The target was a bacterial phosphoesterase HXTX domain-containing protein.

Target sequence: MDDRPLILTALLDEPTQTRLDDLRARHFPAGRNHLAAHLTLFHALPGDAAAELVADLSAATDRAPVTARVTGLRLLGRGVAFVLDGPELSALRRGVADRWRDRLTPQDAGRVDLHVTVQNKVAPAAARALHDDLAAGFEPWTAAVPGLALWRYDGGPWETGPRFPFTR

Starting binder sequence: MRVRFTLDDVEEFTEWQGAILLELLEKAAKSGDPADREEVADHIEWMLRALPVMWRSVLRRERRRQ

In silico complex, binder last:
């Protein structure tokens, strides 16, 4: 029985996903880009409760799709992320956190800041250069969020788990 | 629940939450508002709850690999 922790992400519309994946491919150091671009909501949900979690998420996504607005960039010490504002997505995430509160790690019990990392593991000067380049041409856009996704993760590769499309 | 973290997981958390902390510190310095100072304290306290758990997981993982 697979009891590895579960990561929960929000799916992104295809244009947004493709754009951010392309940035990761160009700006992560060689051999360090192991993941598609992703918007993480929870980092370590209880893997031994996967069936209950699947049922909970299926119910939570029985609703109209939501959006999130990509509002800007954040310079990290060794990378760059896009920042998003998504009140409906944040509320959906908060609902899951409330229902599962006794099973969350300290990291997941805290607030979520919606973001998608497009560069990490580089020298600070490279991060600043990318940040300034992206900021110079930045225009906010609205990303559709067509659903949620679970992944299995215990320090190795992210393994694909169930998807939860919004069904209305 | 036993969660296993990597060094990369700790690095990503630290970079992200450190950037947020610096923004909160700048806001508190500019505003002089006690509520902004409390927000800084809350963020620090949360990081102090999360980081040791993550780091102990990394240390346990590394010992098993050796």

All structures and binding changes described here were predicted by computation, not observed in experiments.

## Variant 1: E15D and H43K

The predicted result of E15D with H43K was improved binding. In the binder's first helix, Glu15 had lain against target Arg78 and hydrogen-bonded to its backbone and to Asn120. The shorter Asp15 settled against the target's Leu76 and Gly77 and bonded to the backbone of Gly77 and Arg78. In the second helix, His43 had only grazed target Arg111, whereas Lys43 formed a salt bridge with target Asp113. Either replacement could have supplied the gain, and both entered the parent sequence.

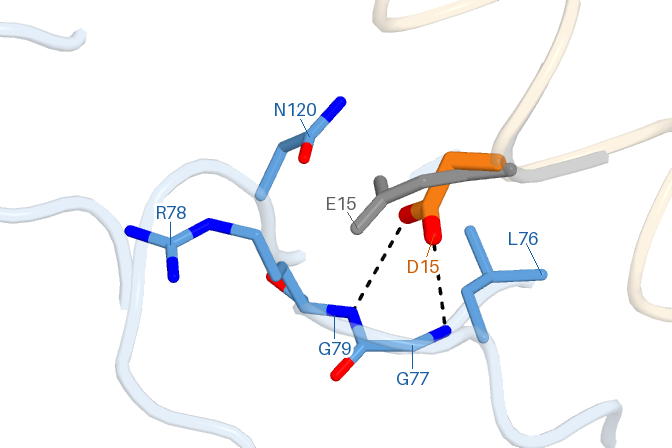
E15D beside target Leu76, Gly77, Arg78 and Asn120, with the old side chain gray, the new one orange and target residues blue. The close-ups each come from a single predicted structure, whose polar contacts are dashed; the discussion ignores those that don't recur across predictions.

## Variant 2: R2H and D8Q

Relative to the parent sequence, R2H with D8Q was predicted to strongly disfavor complex formation. Arg2, in the binder's N-terminal loop, had paired with target Asp3, and Asp8, in the first helix, with target Lys121. His2 merely brushed target Pro5, while Gln8 touched Lys121 without a charge to offer it. The loss of these salt bridges was a plausible cause.

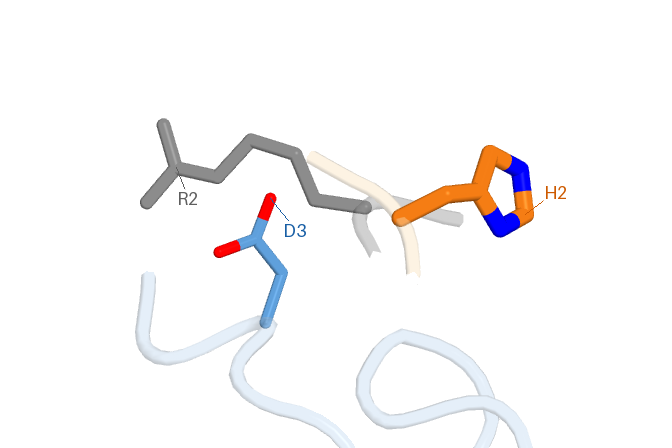
R2H beside target Asp3.

## Variant 3: R2N and D8Y

The pairing of R2N and D8Y was computed to destabilize the complex. Binder Asn2 made little contact with the target's Asp3 and Pro5, and binder Tyr8 rested against Lys121. The same salt bridges had disappeared, and an aromatic ring against the lysine apparently did not make up for them.

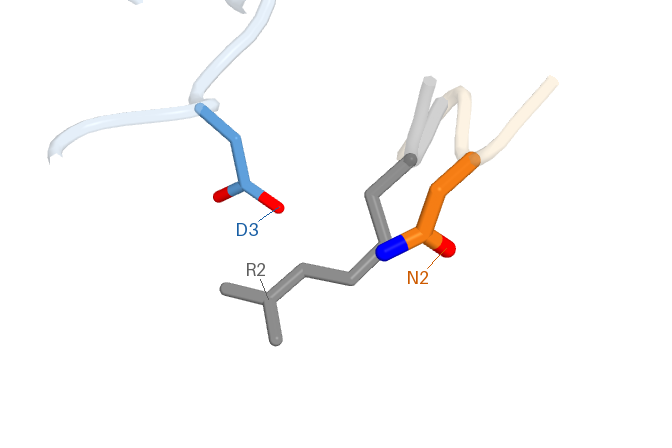
R2N beside target Asp3.

## Variant 4: F5Y, K43E and V53E

Together, F5Y, K43E and V53E seemed to leave predicted affinity about intact. In the binder's loop, Tyr5 remained as peripheral as Phe5 had been. Glu43 gave up the salt bridge to target Asp113, and Glu53, in the second helix, lay against target Pro106 as valine had. New bridges from binder Asp8 to target Arg32 and binder Glu12 to target Lys121 may have offset the losses. The parent sequence was retained.

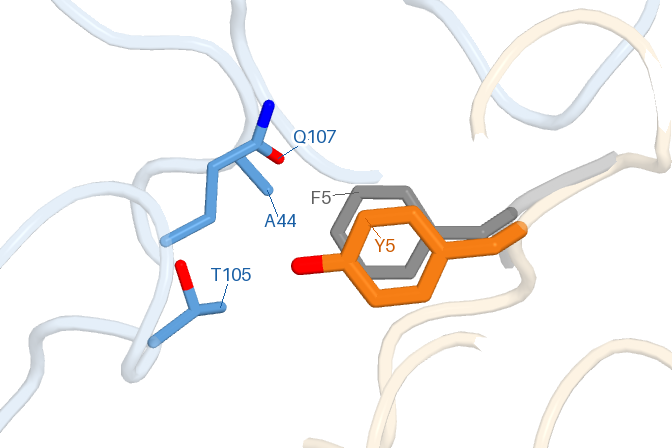
F5Y beside target Ala44, Thr105 and Gln107.

## Variant 5: D9W and I20D

Calculations indicated that D9W with I20D disfavored complex formation. Asp9, in the binder's first helix, had hydrogen-bonded to target Tyr153. Trp9 packed against the target's His43, Tyr153 and Trp158 but lacked that bond. Farther along the helix, Ile20 had touched both target Arg74 and Asp113; Asp20 paired with the arginine but brought its negative charge close to the aspartate. The binder also shifted on the target, so repulsion, bulk and the missing bond could all have contributed.

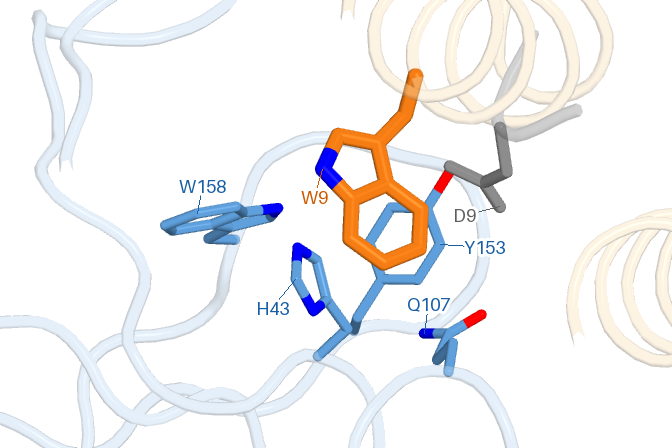
D9W among target His43, Gln107, Tyr153 and Trp158.

## Variant 6: E11H and D15T

For E11H with D15T, the modelled outcome was poorer binding. Glu11, in the binder's first helix, had formed a salt bridge with target Lys121, which His11 did not reproduce. Thr15 still touched target Leu76 but lost the backbone hydrogen bonds to Gly77 and Arg78. Carboxylates are good partners for both lysine and backbone amides, which may explain why the acidic pair fared better.

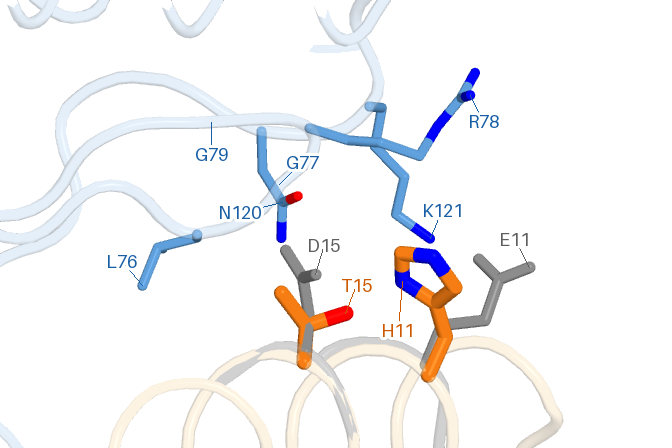
D15T and E11H near target Leu76, Gly77, Arg78, Asn120 and Lys121.

## Variant 7: M1Q, F13W and A19V

Compared with the parent sequence, M1Q, F13W and A19V together were predicted to disfavor association. The binder's terminal Met1 had rested on target Pro46, whereas the polar Gln1 found no lasting partner. In the first helix, Trp13 kept the contact with target Gln107, and Val19 those with Arg74 and Leu76. Lost nonpolar packing at the terminus was the most visible explanation, though the larger side chains may also have mattered.

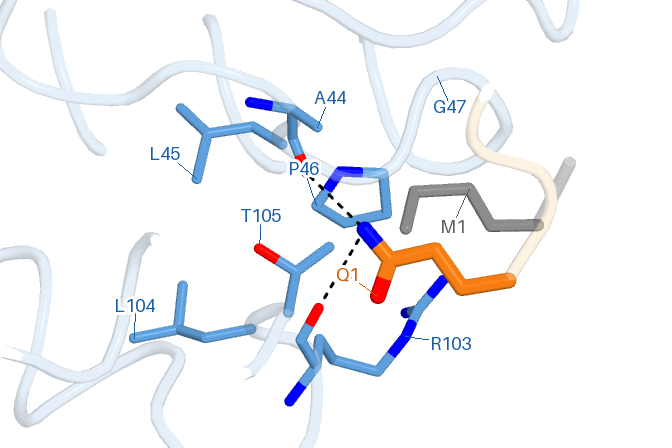
M1Q near target Ala44, Leu45, Pro46 and Thr105.

## Variant 8: R2Y and A19I

The variant carrying R2Y and A19I was about neutral for predicted binding and was not adopted. Binder Tyr2 lost the salt bridge to target Asp3, and binder Ile19 touched Leu76 but no longer Arg74. Binder Trp16 gained a hydrogen bond to target Asp113. Arg2 thus appeared dispensable in this setting, pointing toward Asp8 as the more important loss in variants 2 and 3.

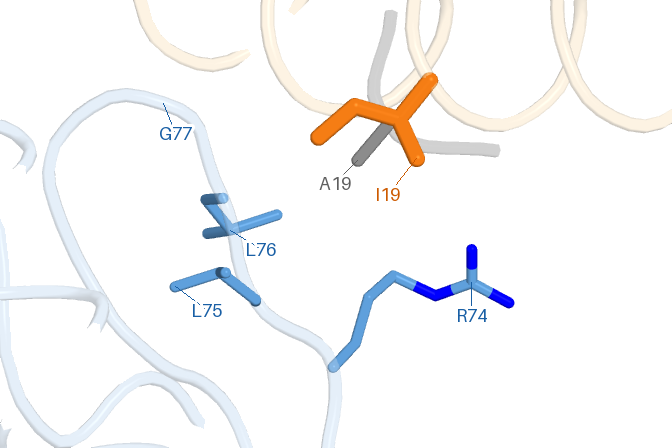
A19I beside target Arg74, Leu75, Leu76 and Gly77.

## Variant 9: D9N and R49K

D9N with R49K seemed to diminish predicted affinity sharply. No reliable bound arrangement emerged, so the new contacts could not be assessed. In the parent sequence, binder Asp9 had bonded to target Tyr153, while Arg49, in the second helix, scarcely reached target Pro106. Suspicion therefore fell on position 9, where an amide would be a weaker hydrogen-bond acceptor than the carboxylate.

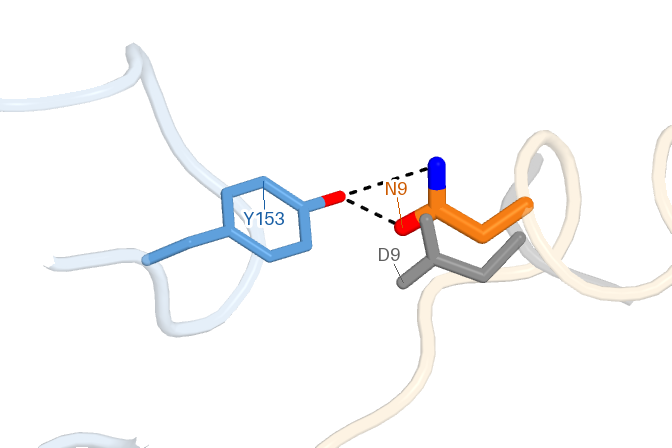
D9N with target Tyr153.

## Variant 10: A19G and E23A

According to the calculations, A19G with E23A disfavored complex formation. Both positions lay in the binder's first helix, facing a target strand: Ala19 had packed against Arg74 and Leu76, and Glu23 had formed a salt bridge with Arg74. Neither Gly19 nor Ala23 maintained contact. The truncations probably cost both packing and charge pairing, and glycine may also have loosened the helix.

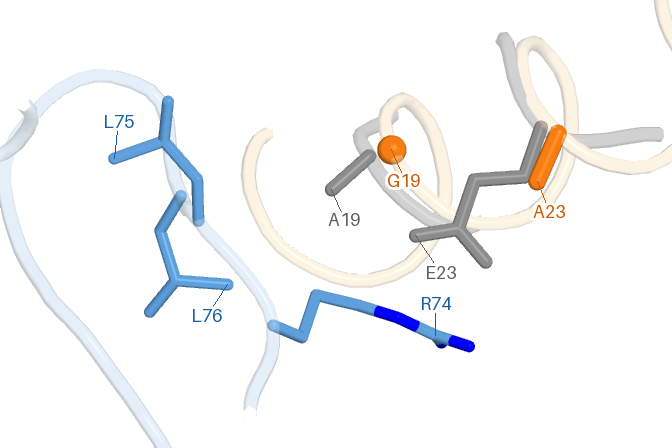
A19G and E23A beside target Arg74, Leu75 and Leu76.

## Variant 11: R4E and D8E

The computed consequence of R4E with D8E was much poorer binding. Arg4, in the binder's loop, had lain against target Asp154, but Glu4 made no persistent contact, as might be expected of an acid near another acid. Binder Glu8 preserved the salt bridge to target Lys121. The charge reversal was therefore the likelier cause, although binder Arg2 and Asp15 also lost contacts.

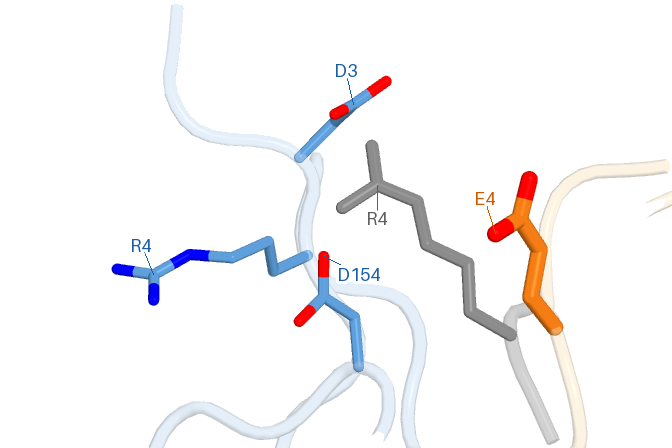
R4E near target Asp3, Arg4 and Asp154.

## Variant 12: D8P and A50M

Against the parent sequence, D8P with A50M was predicted to disfavor the complex greatly. The model could not place this binder with confidence. Proline removed the charge that binder Asp8 had offered target Lys121 and may have distorted the first helix. In the second helix, Ala50 had fitted against target Pro106 and Gln107, where methionine may have been too large.

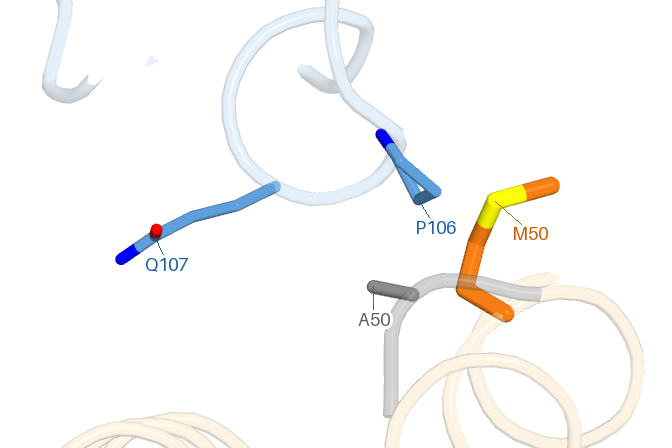
A50M with target Pro106 and Gln107.

## Variant 13: W16S and I20V

The combination of W16S and I20V was computed to stabilize the complex. Trp16, in the binder's first helix, had covered the target's Arg74, Leu76, Ala81, Asp113 and His115, whereas Ser16 hardly touched this surface. Binder Val20 kept contact with Arg74 but not Asp113, and the salt bridge from binder Lys43 disappeared. Binder Trp46 gained a hydrogen bond to the backbone of target Gln107.

These mostly diminished contacts did not readily explain the gain; a large ring may have been costly to bury beside polar groups. Both replacements passed into the parent sequence.

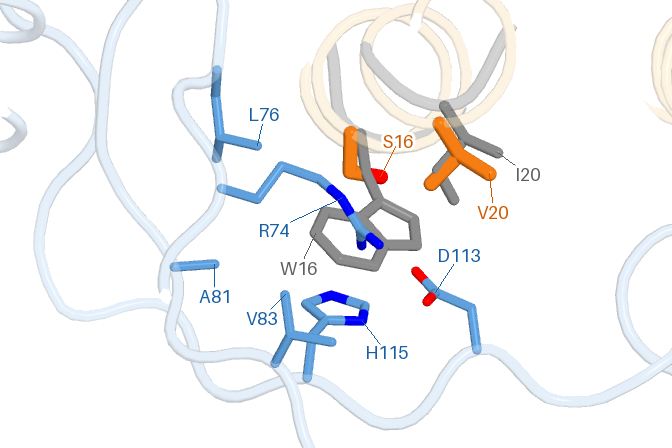
W16S and I20V facing target Arg74, Leu76, Ala81, Asp113 and His115.

## Variant 14: S16Y and W46G

S16Y with W46G appeared to leave modelled affinity essentially intact. Binder Tyr16 regained much of the surface once covered by tryptophan and hydrogen-bonded to target Arg74. In the second helix, Gly46 lost all that Trp46 had provided: packing against the target's Gln107 and Gly110 and bonds to the backbone of Pro106 and Gln107. A gain and a loss may have cancelled, and the parent sequence stood.

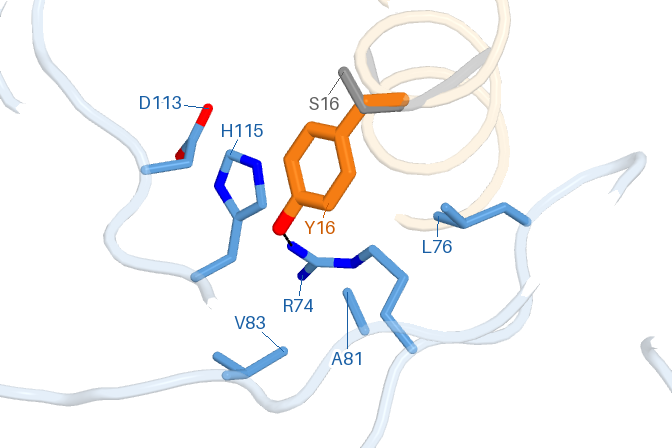
S16Y facing target Arg74, Leu76, Ala81 and His115.

## Variant 15: F5Y, S16E and V53D

Calculations indicated that F5Y, S16E and V53D together favored complex formation. Binder Glu16 reached farther than serine, packing against the target's Leu76 and His115 and hydrogen-bonding to His115 and Thr117. Binder Tyr5 bonded to target Gln107, which it had not done in variant 4, while Asp53 kept valine's contact with target Pro106. The new polar contacts plausibly outweighed those that the second helix lost with Gln107. All three replacements were carried forward.

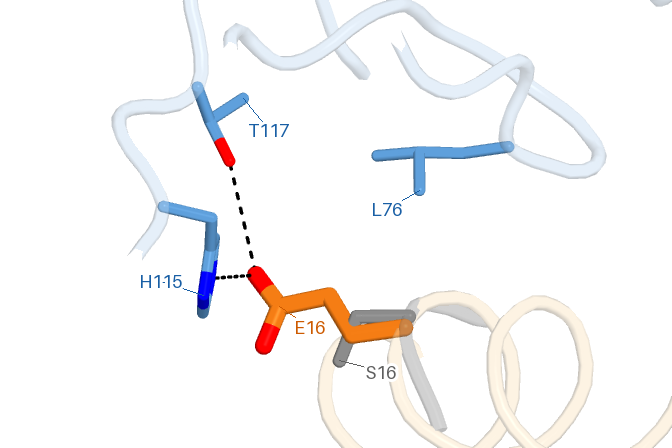
S16E beside target Leu76, His115 and Thr117.

## Variant 16: D9H and R49S

The prediction for D9H with R49S was poorer binding. Binder His9 left target Tyr153, touching the target's His43 and bonding to Gln107, while binder Tyr5 lost its own bond to that glutamine. Ser49, like the arginine before it, stayed marginal to the interface. The result again suggested that the bond from Asp9 to Tyr153 was hard to replace.

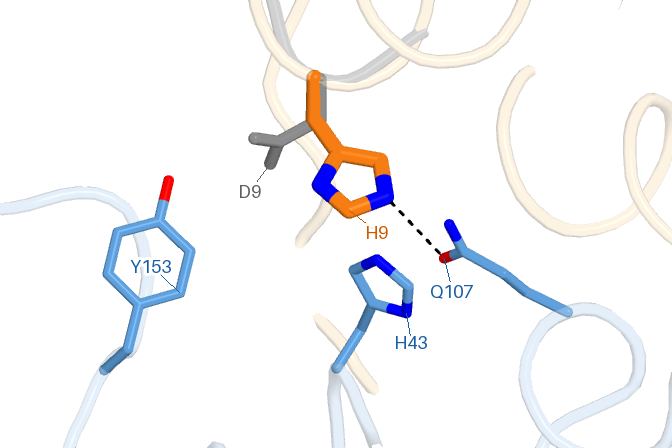
D9H among target His43, Gln107 and Tyr153.

## Variant 17: Y5I, F13V and A50V

Relative to the parent sequence, Y5I, F13V and A50V were expected to disfavor association. All three binder positions lay around target Gln107. Ile5 could not supply tyrosine's hydrogen bond, and Val13 barely reached the residue on which Phe13 had rested. Val50 touched both Pro106 and Gln107, but binder Trp46 lost its hold on target Pro106 and Gly110. Removing the aromatic rings, crowding the second helix, or both may have been responsible.

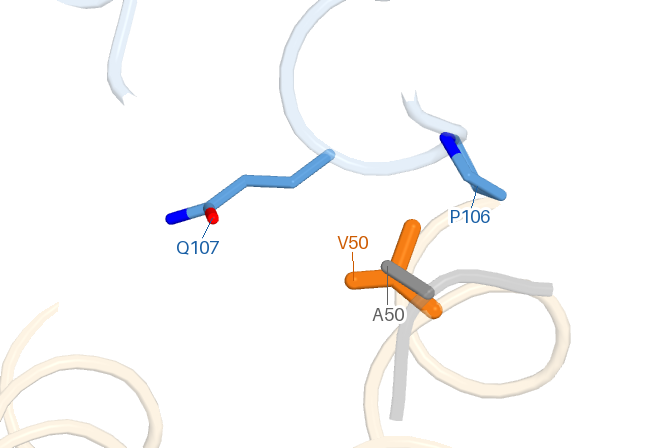
A50V beside target Pro106 and Gln107.

## Variant 18: E12D, K43H and R49K

The set of E12D, K43H and R49K was roughly neutral for computed binding and was not kept. In the binder's first helix, Glu12 had only skimmed target Asn120; Asp12 bonded to it and paired with Lys121. However, binder Glu16 lost its bonds to target His115 and Thr117, perhaps an even exchange. Positions 43 and 49 made little or no contact before or after. Tolerance of R49K here further implicated D9N in variant 9.

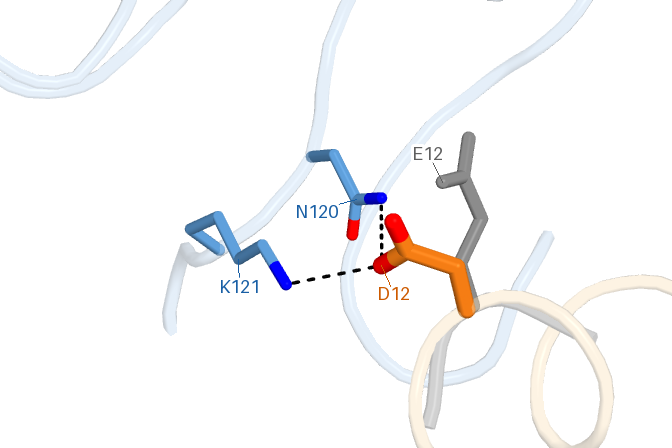
E12D beside target Asn120 and Lys121.

## Variant 19: R4S and D15L

R4S with D15L seemed to diminish predicted affinity markedly. Binder Ser4 still touched target Asp154 but offered no positive charge. Binder Asp15 by now made only light contact with the target's Leu76, Gly77, Arg78 and Asn120, and Leu15 grazed Leu76 alone. Binder Glu16 lost its bond to target Thr117, and Asp53 left Pro106. These modest changes did not fully explain so large a decline, though lost charge complementarity may have contributed.

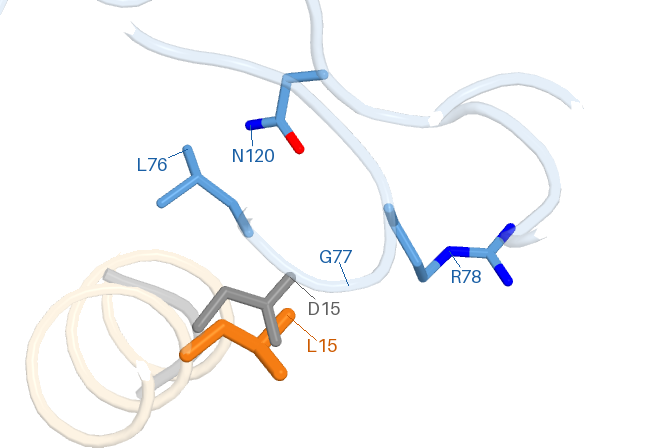
D15L near target Leu76, Gly77, Arg78 and Asn120.

## The resulting binder

Variant 15 was the best design overall. It differed from the start by F5Y, E15D, W16E, I20V, H43K and V53D, had a confidently modelled interface, and was predicted to bind far better.

Final binder sequence: MRVRYTLDDVEEFTDEQGAVLLELLEKAAKSGDPADREEVADKIEWMLRALPDMWRSVLRRERRRQ

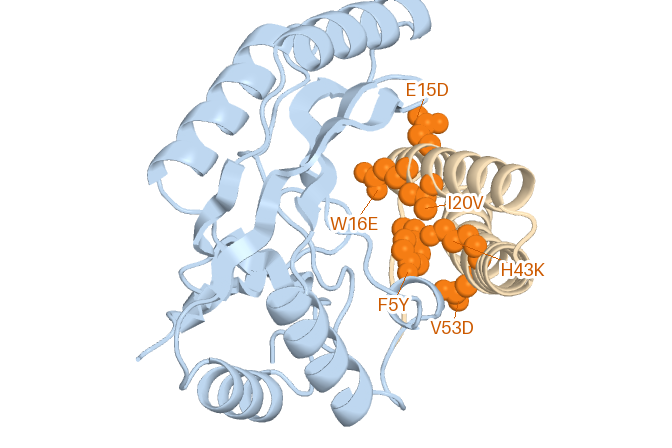
The final complex, with the target pale blue, the binder pale orange and side chains differing from the start shown as orange spheres.

Because replacements came in groups, the preferences at single positions remained inferences. Along the binder's first helix, the predictions favored well-placed acids: Asp8 for target Lys121, Asp9 for Tyr153, Asp15 near the Gly77 loop, Glu16 for His115 and Thr117, and Glu23 for Arg74. Compact nonpolar residues at binder positions 19 and 20 suited the strand bearing Arg74 and Leu76.

Around the target's Pro106 and Gln107, the favored arrangement combined binder Tyr5, Phe13 and Trp46 with a small Ala50. In the N-terminal loop, the predictions favored Met1 against target Pro46 and Arg4 beside target Asp154, while binder positions 2, 43, 49 and 53 appeared more permissive.

The predictions argued against removing the acids at binder positions 8, 9 and 15, giving up Arg4, truncating positions 19 and 23 together, or placing an acid at position 20 beside target Asp113. Bulk alone offered no dependable advantage, and the best design used a hydrogen-bonding glutamate where the start had a broadly packed tryptophan.